Reading the interface of a nanobody and a helix-turn-helix protein

The starting design was a nanobody modelled against a helix-turn-helix type 11 domain-containing protein from Gammaproteobacteria, which it met with all three CDR loops and part of its framework. All structures and binding outcomes here were estimated by computation, and none was measured.

Target sequence: MNISSDAKKKFDIIHVLSRTKKPTLQYISNETGIPESTLKRQIANLRNEYGMSISFVRDDDAEGKGRLGFYILHDWGIIDRTEFMQHYLKIDGYIR

Starting nanobody: QVQLVESGGGLVQPGGSLRLSCAASGFTLSDYGISWVRQAPGEGFEWVSSIFPDGLVIDGDSAKGRFTTSRDDAKNTLYLQMSNLQPEDTGVYYCATMGLFNGKLGYGSWGQGTQVTVSS

Predicted complex (target, then binder):
């Protein structure tokens, strides 16, 4: 399976957002191997290129000035969730 | 002490049915995407279906129309109801948390598996 490195990053982010309840930026970074600054840019690109509605919800109750929070994928934009996941889970074919 | 334990496998005749269970402890199933995967003798792993935190179930090709995945949040347990079983469905069935490992698709926590045998 050969997909571009940039496409792979976007698909991995979408995957993590879809199968994790309240993922933090750090959690997504650890799962995907993508640095946090690059993740923020890629999430912005998902909004712009795919029309996805992705919000960041701050946890202001935990530490006052919250830099912490989590992402929510509300609307998949131009992507059909079921079709995407069916193909994504088969693209790599890798199971440990 | 994260643990997944599959059960409910057995020997059935073609056309038969089985219900597999996957009991989780040490974490909340509904916080993560969970997959059923299977391995036929001498083969690699095949993705069967997945359930997502919001309850959406997405089936692989082998499951469409025959298998139903569900989750009981109160019991922290995942189920796979299999019907119209055929010999090619023979294998060890696992439940596993979905994950990426340095950008490589994989599974984090696994059970020990439960054997399903469909004899023709």
């Amino acid at each position: 399976m050969n997909i571009s490195s940039d496409a792979k990053k976007k698909f991995d982010i979408i995957h993590v957002l879809s199968r994790t309840k309240k993922p933090t930026l750090q959690y997504i970074s650890n799962e995907t191997g993508i640095p946090e600054s690059t993740l923020k840019r890629q999430i912005a690109n998902l909004r712009n290129e795919y029309g996805m509605s992705i919000s960041f919800v701050r946890d202001d109750d935990a530490e006052g000035k919250g830099r912490l929070g989590f992402y929510i994928l509300h609307d998949w934009g131009i992507i059909d969730r079921t079709e995407f996941m069916q193909h994504y889970l088969k693209i790599d074919g890798y199971i440990r | 002490q994260v643990q997944l334990v599959e059960s409910g496998g057995g020997l059935v005749q073609p056309g038969g049915s089985l219900r597999l269970s996957c009991a989780a402890s040490g974490f909340t199933l509904s916080d993560y995407g969970i997959s059923w995967v299977r391995q036929a003798p001498g083969e690699g792993f095949e993705w069967v279906s997945s359930i997502f935190p919001d309850g959406l179930v997405i089936d692989g090709d082998s499951a469409k129309g025959r298998f139903t995945t569900s989750r009981d949040d109160a019991k922290n347990t995942l189920y796979l109801q299999m019907s119209n079983l055929q010999p090619e469905d023979t294998g060890v069935y696992y439940c596993a948390t979905m994950g990426l490992f340095n950008g490589k698709l994989g599974y984090g926590s696994w059970g020990q598996g439960t054997q399903v045998t469909v004899s023709s």

Residues are numbered sequentially along each chain, not by an antibody scheme. CDR1 made backbone hydrogen bonds to target R19 and K21. CDR2 lay against target S18 to T20 and the helix bearing R81, T82, M85 and Q86, while CDR3 reached target H15, E31 and L89. Binder F45, Y107 and W110 gathered around target I95. Each step altered the parent sequence, meaning the best design so far, and was compared with it.

1. Under G to D at position 99 and L to F at position 105, both in CDR3, predicted binding was essentially unaffected. D99 formed a salt bridge with target R96 but sat near the like charge of target E31, so attraction and repulsion may have cancelled. F105 kept the leucine's contact with target L89 and traded D92 for H15 and Y88. Neither change was kept.

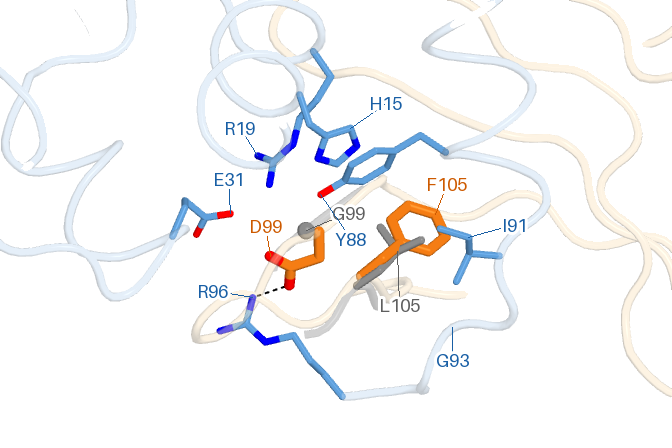
Binder L to F at 105 and G to D at 99 near target H15, E31, Y88 and R96, with old side chains gray, new ones orange and target residues blue. Each close-up shows one of several predicted models, with close polar atoms joined by dashes; the text goes by what most predictions agree on, which may be fewer bonds.

2. Carrying I to S at position 58 and L to P at position 105, the modelled complex appeared as stable as the parent's. In CDR2, S58 replaced packing on target T82, M85 and Q86 with a hydrogen bond to Q86, perhaps an even trade. P105 held target D92 but left L89. The parent sequence stayed.

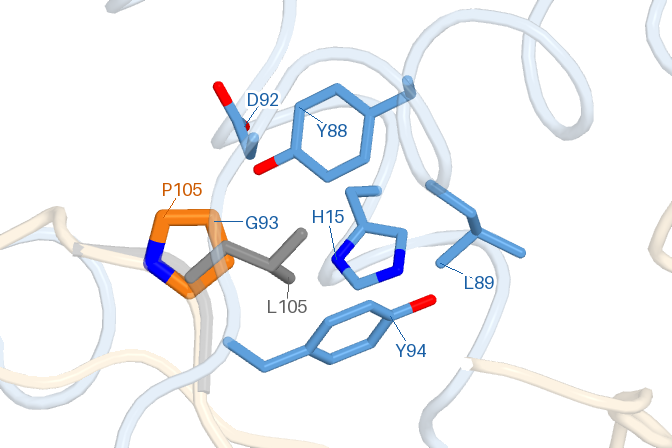
Binder L to P at 105, with target Y88, L89 and D92.

3. On this prediction, Y to H at position 32 and G to D at position 99 made binding no different. In CDR1, histidine only grazed target R19, much as tyrosine had. D99 again lay near target E31, this time without a salt bridge, suggesting that any repulsion cost little. Both changes were dropped.

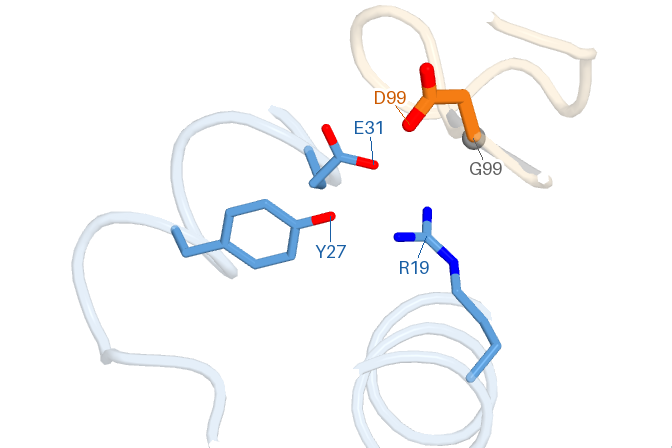
Binder G to D at 99, with target R19, Y27 and E31.

4. Judged against the parent sequence, the variant with D to E at position 54 and G to L at position 103 had a predicted hold that was neither firmer nor looser. The longer acid in CDR2 preserved the salt bridge to target R81. In CDR3, L103 lost glycine's backbone hydrogen bond to target K8, which thus seemed dispensable. Nothing was carried forward.

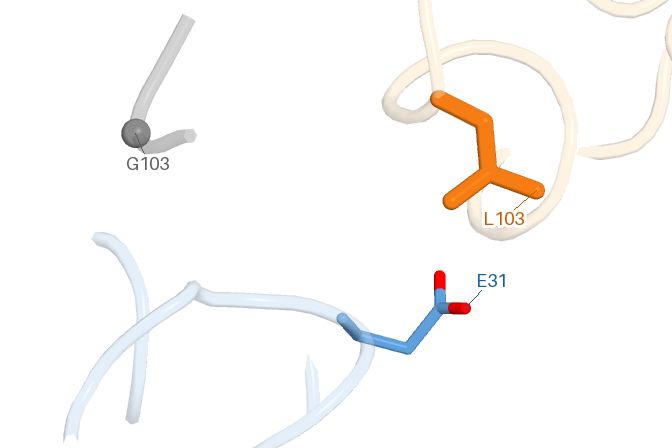
Binder G to L at 103 near target E31, with the old binder laid onto the new pose.

5. With S to Y at position 50 and G to F at position 106, the computed interaction was about the same. Y50 in CDR2 reached target M85, where serine had only brushed L89, while F106 in CDR3 found no lasting partner. The framework gained contacts with target R96 but lost those with K90, possibly offsetting the gains. The parent sequence stood.

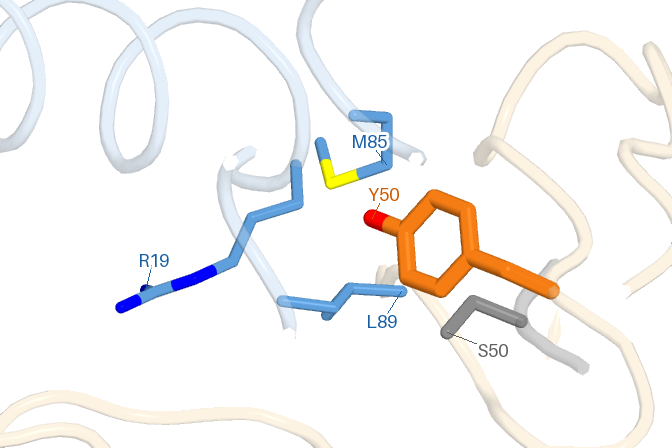
Binder S to Y at 50, with target R19, M85 and L89.

6. Under P to F at position 53 and L to V at position 56, both in CDR2, predicted binding hardly moved. The ring extended proline's contacts with target R19 and T20 to S18 and K21, and valine still rested on target R81. Touching more residues brought no evident benefit, and the pair was set aside.

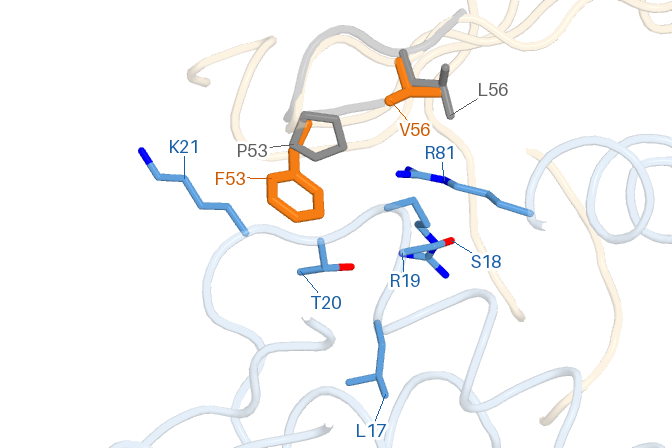
Binder P to F at 53 and L to V at 56, with target S18 to K21 and R81.

7. Carrying I to T at position 58 and D to T at position 59, the complex was predicted to be about as stable as before. T58 kept target M85 and Q86 but released T82. The hydrogen bond from binder position 59 to target Q86 survived, as expected of a bond made by the backbone. The parent sequence remained.

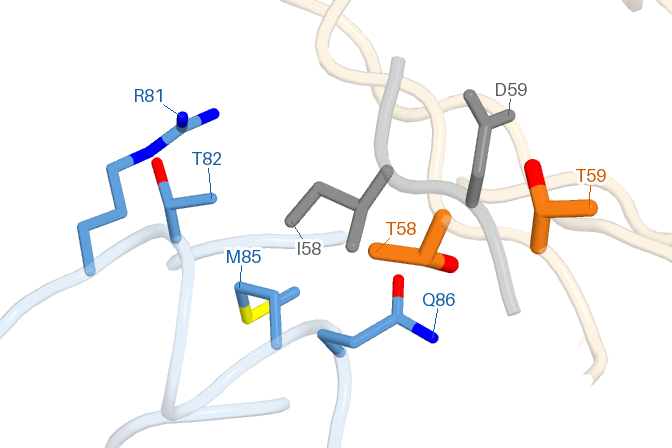
Binder I to T at 58 and D to T at 59, with target T82, M85 and Q86.

8. On this prediction, D to V at position 54 and M to E at position 98 made binding far weaker. The variant could not be placed reliably on the target, so only the old contacts offered clues. Valine could not replace the salt bridge to target R81, and glutamate put a charge where CDR3's methionine had nestled against target H15, R19 and L89. Either might have been responsible, and both were rejected.

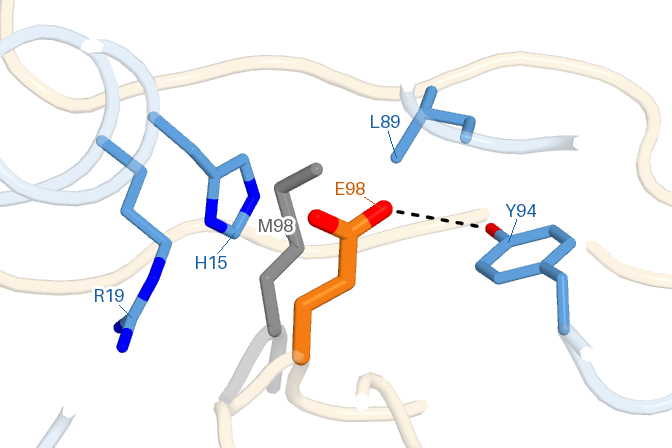
Binder M to E at 98, with target H15, R19 and L89.

9. Judged against the parent sequence, L to G at position 105 and G to Y at position 106 left the modelled hold unaltered. Removing the leucine side chain gave up packing on target L89 and D92, and Y106 merely skimmed target Y94 and R96. That packing apparently mattered little in this parent, which was retained.

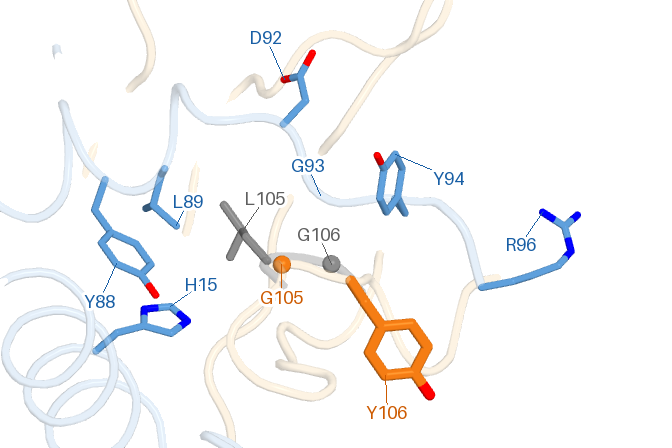
Binder L to G at 105 and G to Y at 106, with target L89, D92, Y94 and R96.

10. With G to A at position 33 and L to R at position 105, the predicted interaction neither benefited nor suffered. A33 preserved the backbone bond to target R19 and added packing there. R105 left target L89, lay against Y88 and D92, and hydrogen-bonded to the Y88 backbone. Position 105 again looked permissive, but neither change was adopted.

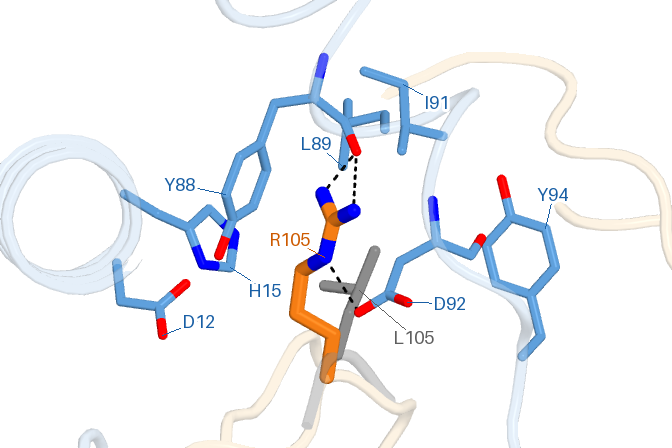
Binder L to R at 105, with target Y88, L89 and D92.

11. Under L to F at position 56 and K to R at position 104, predicted binding was better. F56 lay on target R81 as leucine had, and an aromatic face can suit arginine's flat, charged end. In CDR3, R104 packed against target I95, whereas lysine had made no lasting contact. Either could explain the gain, and both entered the parent sequence.

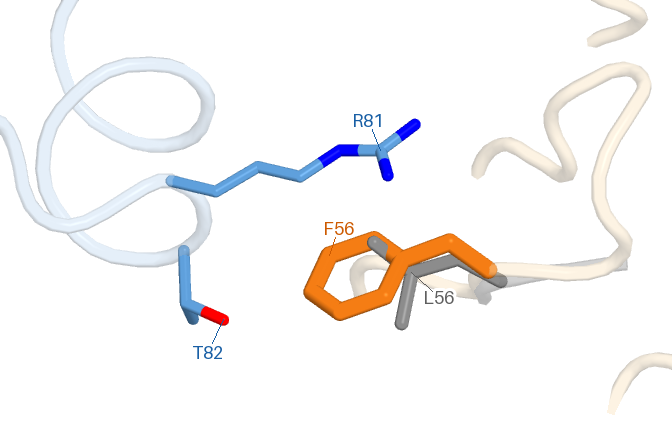
Binder L to F at 56, with target R81 and T82.

12. Carrying G to A at position 99 and G to K at position 106, the modelled complex matched the new parent in stability. Like the glycines, both residues stayed at the fringe, A99 near target R19 and E31, and K106 near target Y94. Neither was kept.

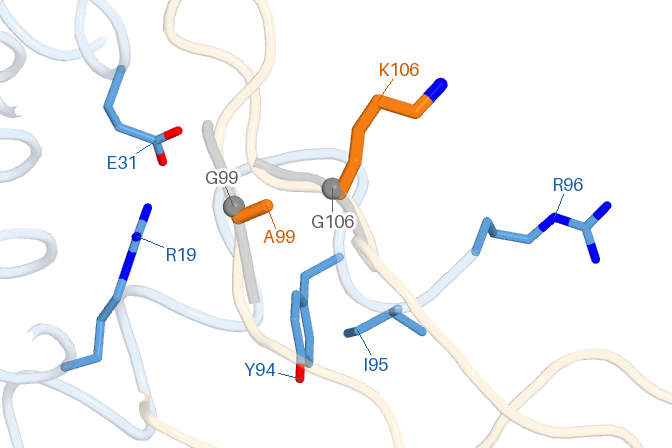
Binder G to A at 99 and G to K at 106, with target R19, E31 and Y94.

13. On this prediction, F to N at position 52 and G to L at position 106 made binding weaker. In CDR2, phenylalanine had covered target S18, R19 and M85, and asparagine offered only a hydrogen bond to target R81. L106 gained contact with target I95. Lost packing at 52 was a plausible cause, though not isolated, and the parent sequence stayed.

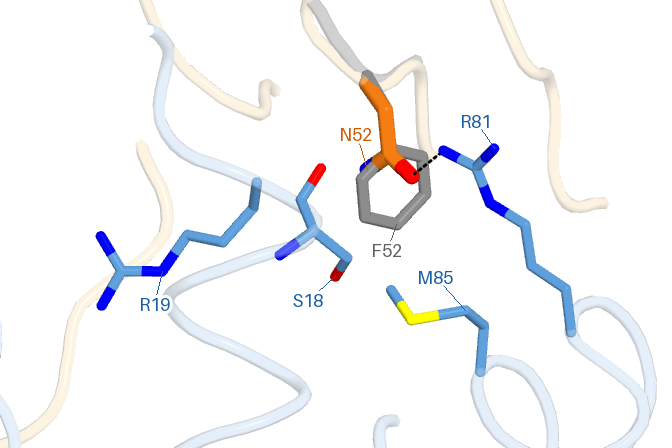
Binder F to N at 52, with target S18, R19, R81 and M85.

14. Judged against the parent sequence, the variant with L to H at position 100 and F to I at position 101 had a firmer predicted hold. In CDR3, leucine had touched target D12, H15, E31 and T32, whereas histidine packed only on E31. I101 lost phenylalanine's faint contact with that glutamate. A polar ring may suit the acidic neighbor, but the contacts did not clearly explain the gain. Both changes were carried forward.

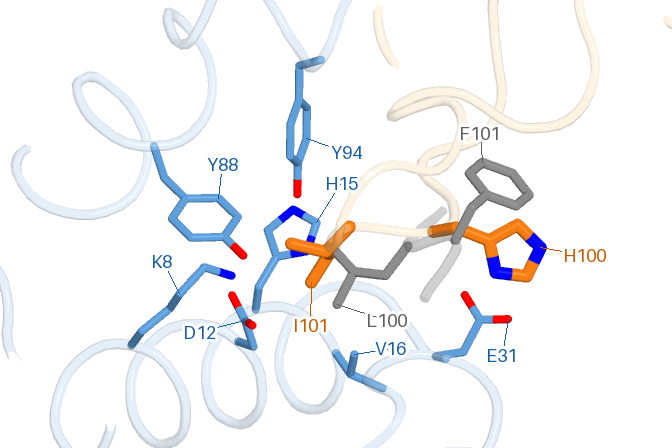
Binder L to H at 100 and F to I at 101, with target D12, H15 and E31.

15. With Y to L at position 32 and I to V at position 58, the computed interaction benefited. L32 remained peripheral, and the smaller V58 kept target M85 and Q86 while releasing T82. Binder F56 picked up target T82, binder V37 reached target I95, and binder L105 met target D12. Smaller side chains may have let the surfaces settle together. Both joined the parent sequence.

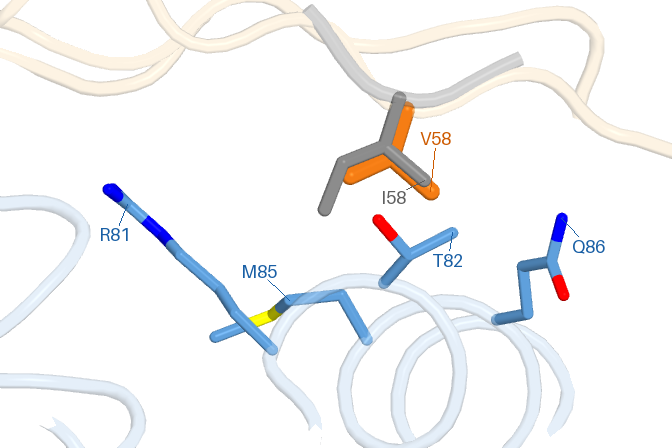
Binder I to V at 58, with target T82, M85 and Q86.

16. Under D to S at position 59 and G to I at position 106, predicted binding was worse. S59 kept the backbone bond to target Q86, and I106 made no stable contact, so the sites themselves explained little. Elsewhere, binder H100 gained hydrogen bonds to target R19 and Y88, but packing on target I95, L89 and D12 diminished. The changes were discarded.

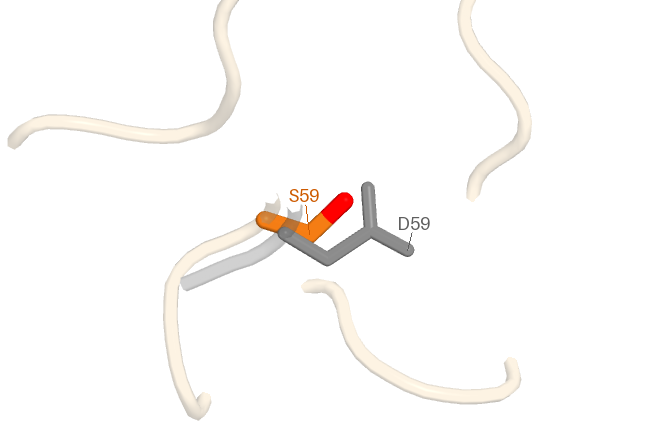
Binder D to S at 59, with no target residue close enough to be drawn.

17. Carrying F to I at position 52 and Y to D at position 107, the modelled complex appeared less stable than the parent's. I52 retained the ring's partners, but D107 lost tyrosine's packing on target Y94 and I95, and the pose shifted. Replacing an aromatic with a charge beside this hydrophobic patch seemed the likelier cause. Neither change was retained.

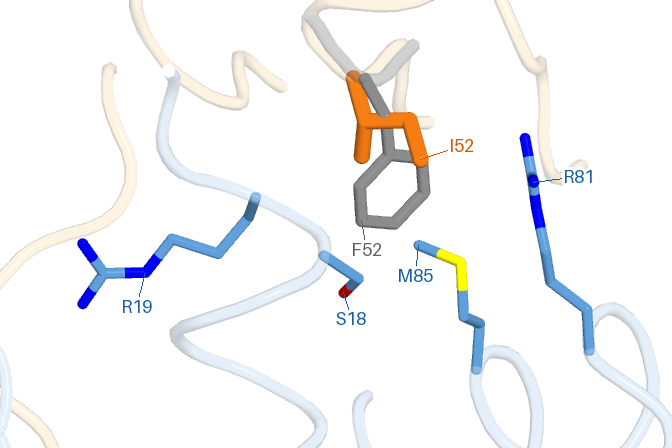
Binder F to I at 52, with target S18, R19 and M85.

18. On this prediction, F to Q at position 52 and G to I at position 106 made binding weaker. Q52 hydrogen-bonded to target S18 and R81 and still touched M85, but no longer packed on R19. I106 again lacked a partner. Because it had also featured in step 16, the loss could not be assigned to position 52 alone. The parent sequence stood.

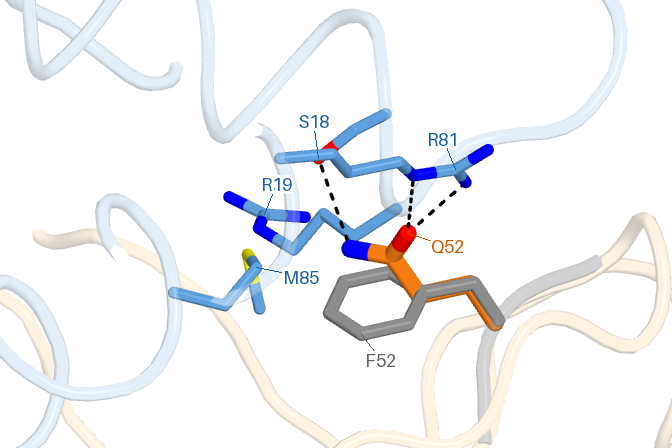
Binder F to Q at 52, with target S18, R19, R81 and M85.

19. Judged against the parent sequence, L to Y at position 32 and F to L at position 56 loosened the predicted hold. Both restored starting residues. Y32 stayed peripheral, L56 kept target R81 but lost T82, and binder V37 left target I95. At least one of L32 and F56 therefore seemed useful, and both stayed in place.

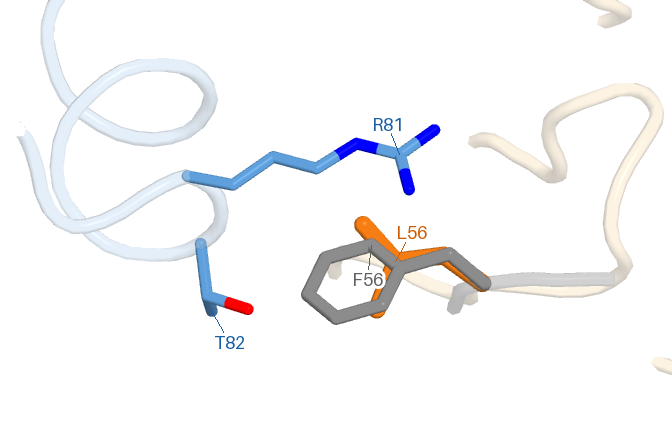
Binder F to L at 56, with target R81 and T82.

The best design came from step 15 and was predicted, with a confidently modelled interface, to bind far better than the start. It carried L32, F56, V58, H100, I101 and R104.

Final nanobody: QVQLVESGGGLVQPGGSLRLSCAASGFTLSDLGISWVRQAPGEGFEWVSSIFPDGFVVDGDSAKGRFTTSRDDAKNTLYLQMSNLQPEDTGVYYCATMGHINGRLGYGSWGQGTQVTVSS

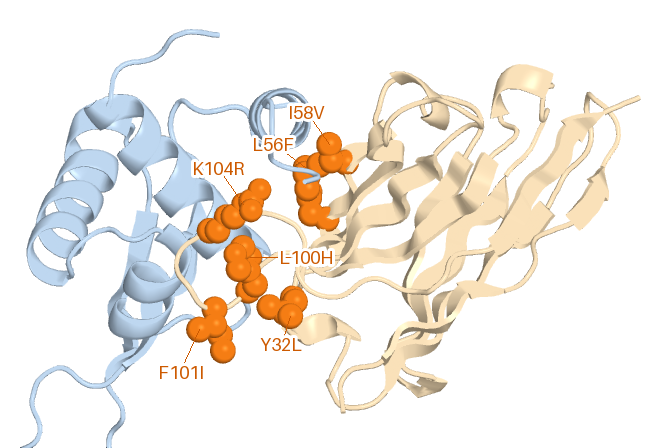
The final complex, with the target pale blue, the binder pale orange and side chains that differ from the start as orange spheres.

For this target, the predictions favored broad packing supported by polar anchors. Binder F52 covered target S18, R19 and M85, while aromatic F56 and compact V58 followed the helix from target R81 to Q86. Binder W47 and M98 met target L89, and binder V37, F45, Y107 and W110 surrounded target I95. Acids at binder positions 54 and 61 paired with target R81 and K90, binder H100 and R104 bonded to target E31 and R96, and the CDR1 backbone held target R19 and K21.

The predictions disfavored variants that replaced F52, put an acid at binder position 98 or 107, removed the acid at 54, or placed leucine or isoleucine at 106, although paired changes left individual blame uncertain. Binder positions 99 and 105 tolerated varied chemistry, and extra hydrogen bonds did not rescue variants that had lost packing.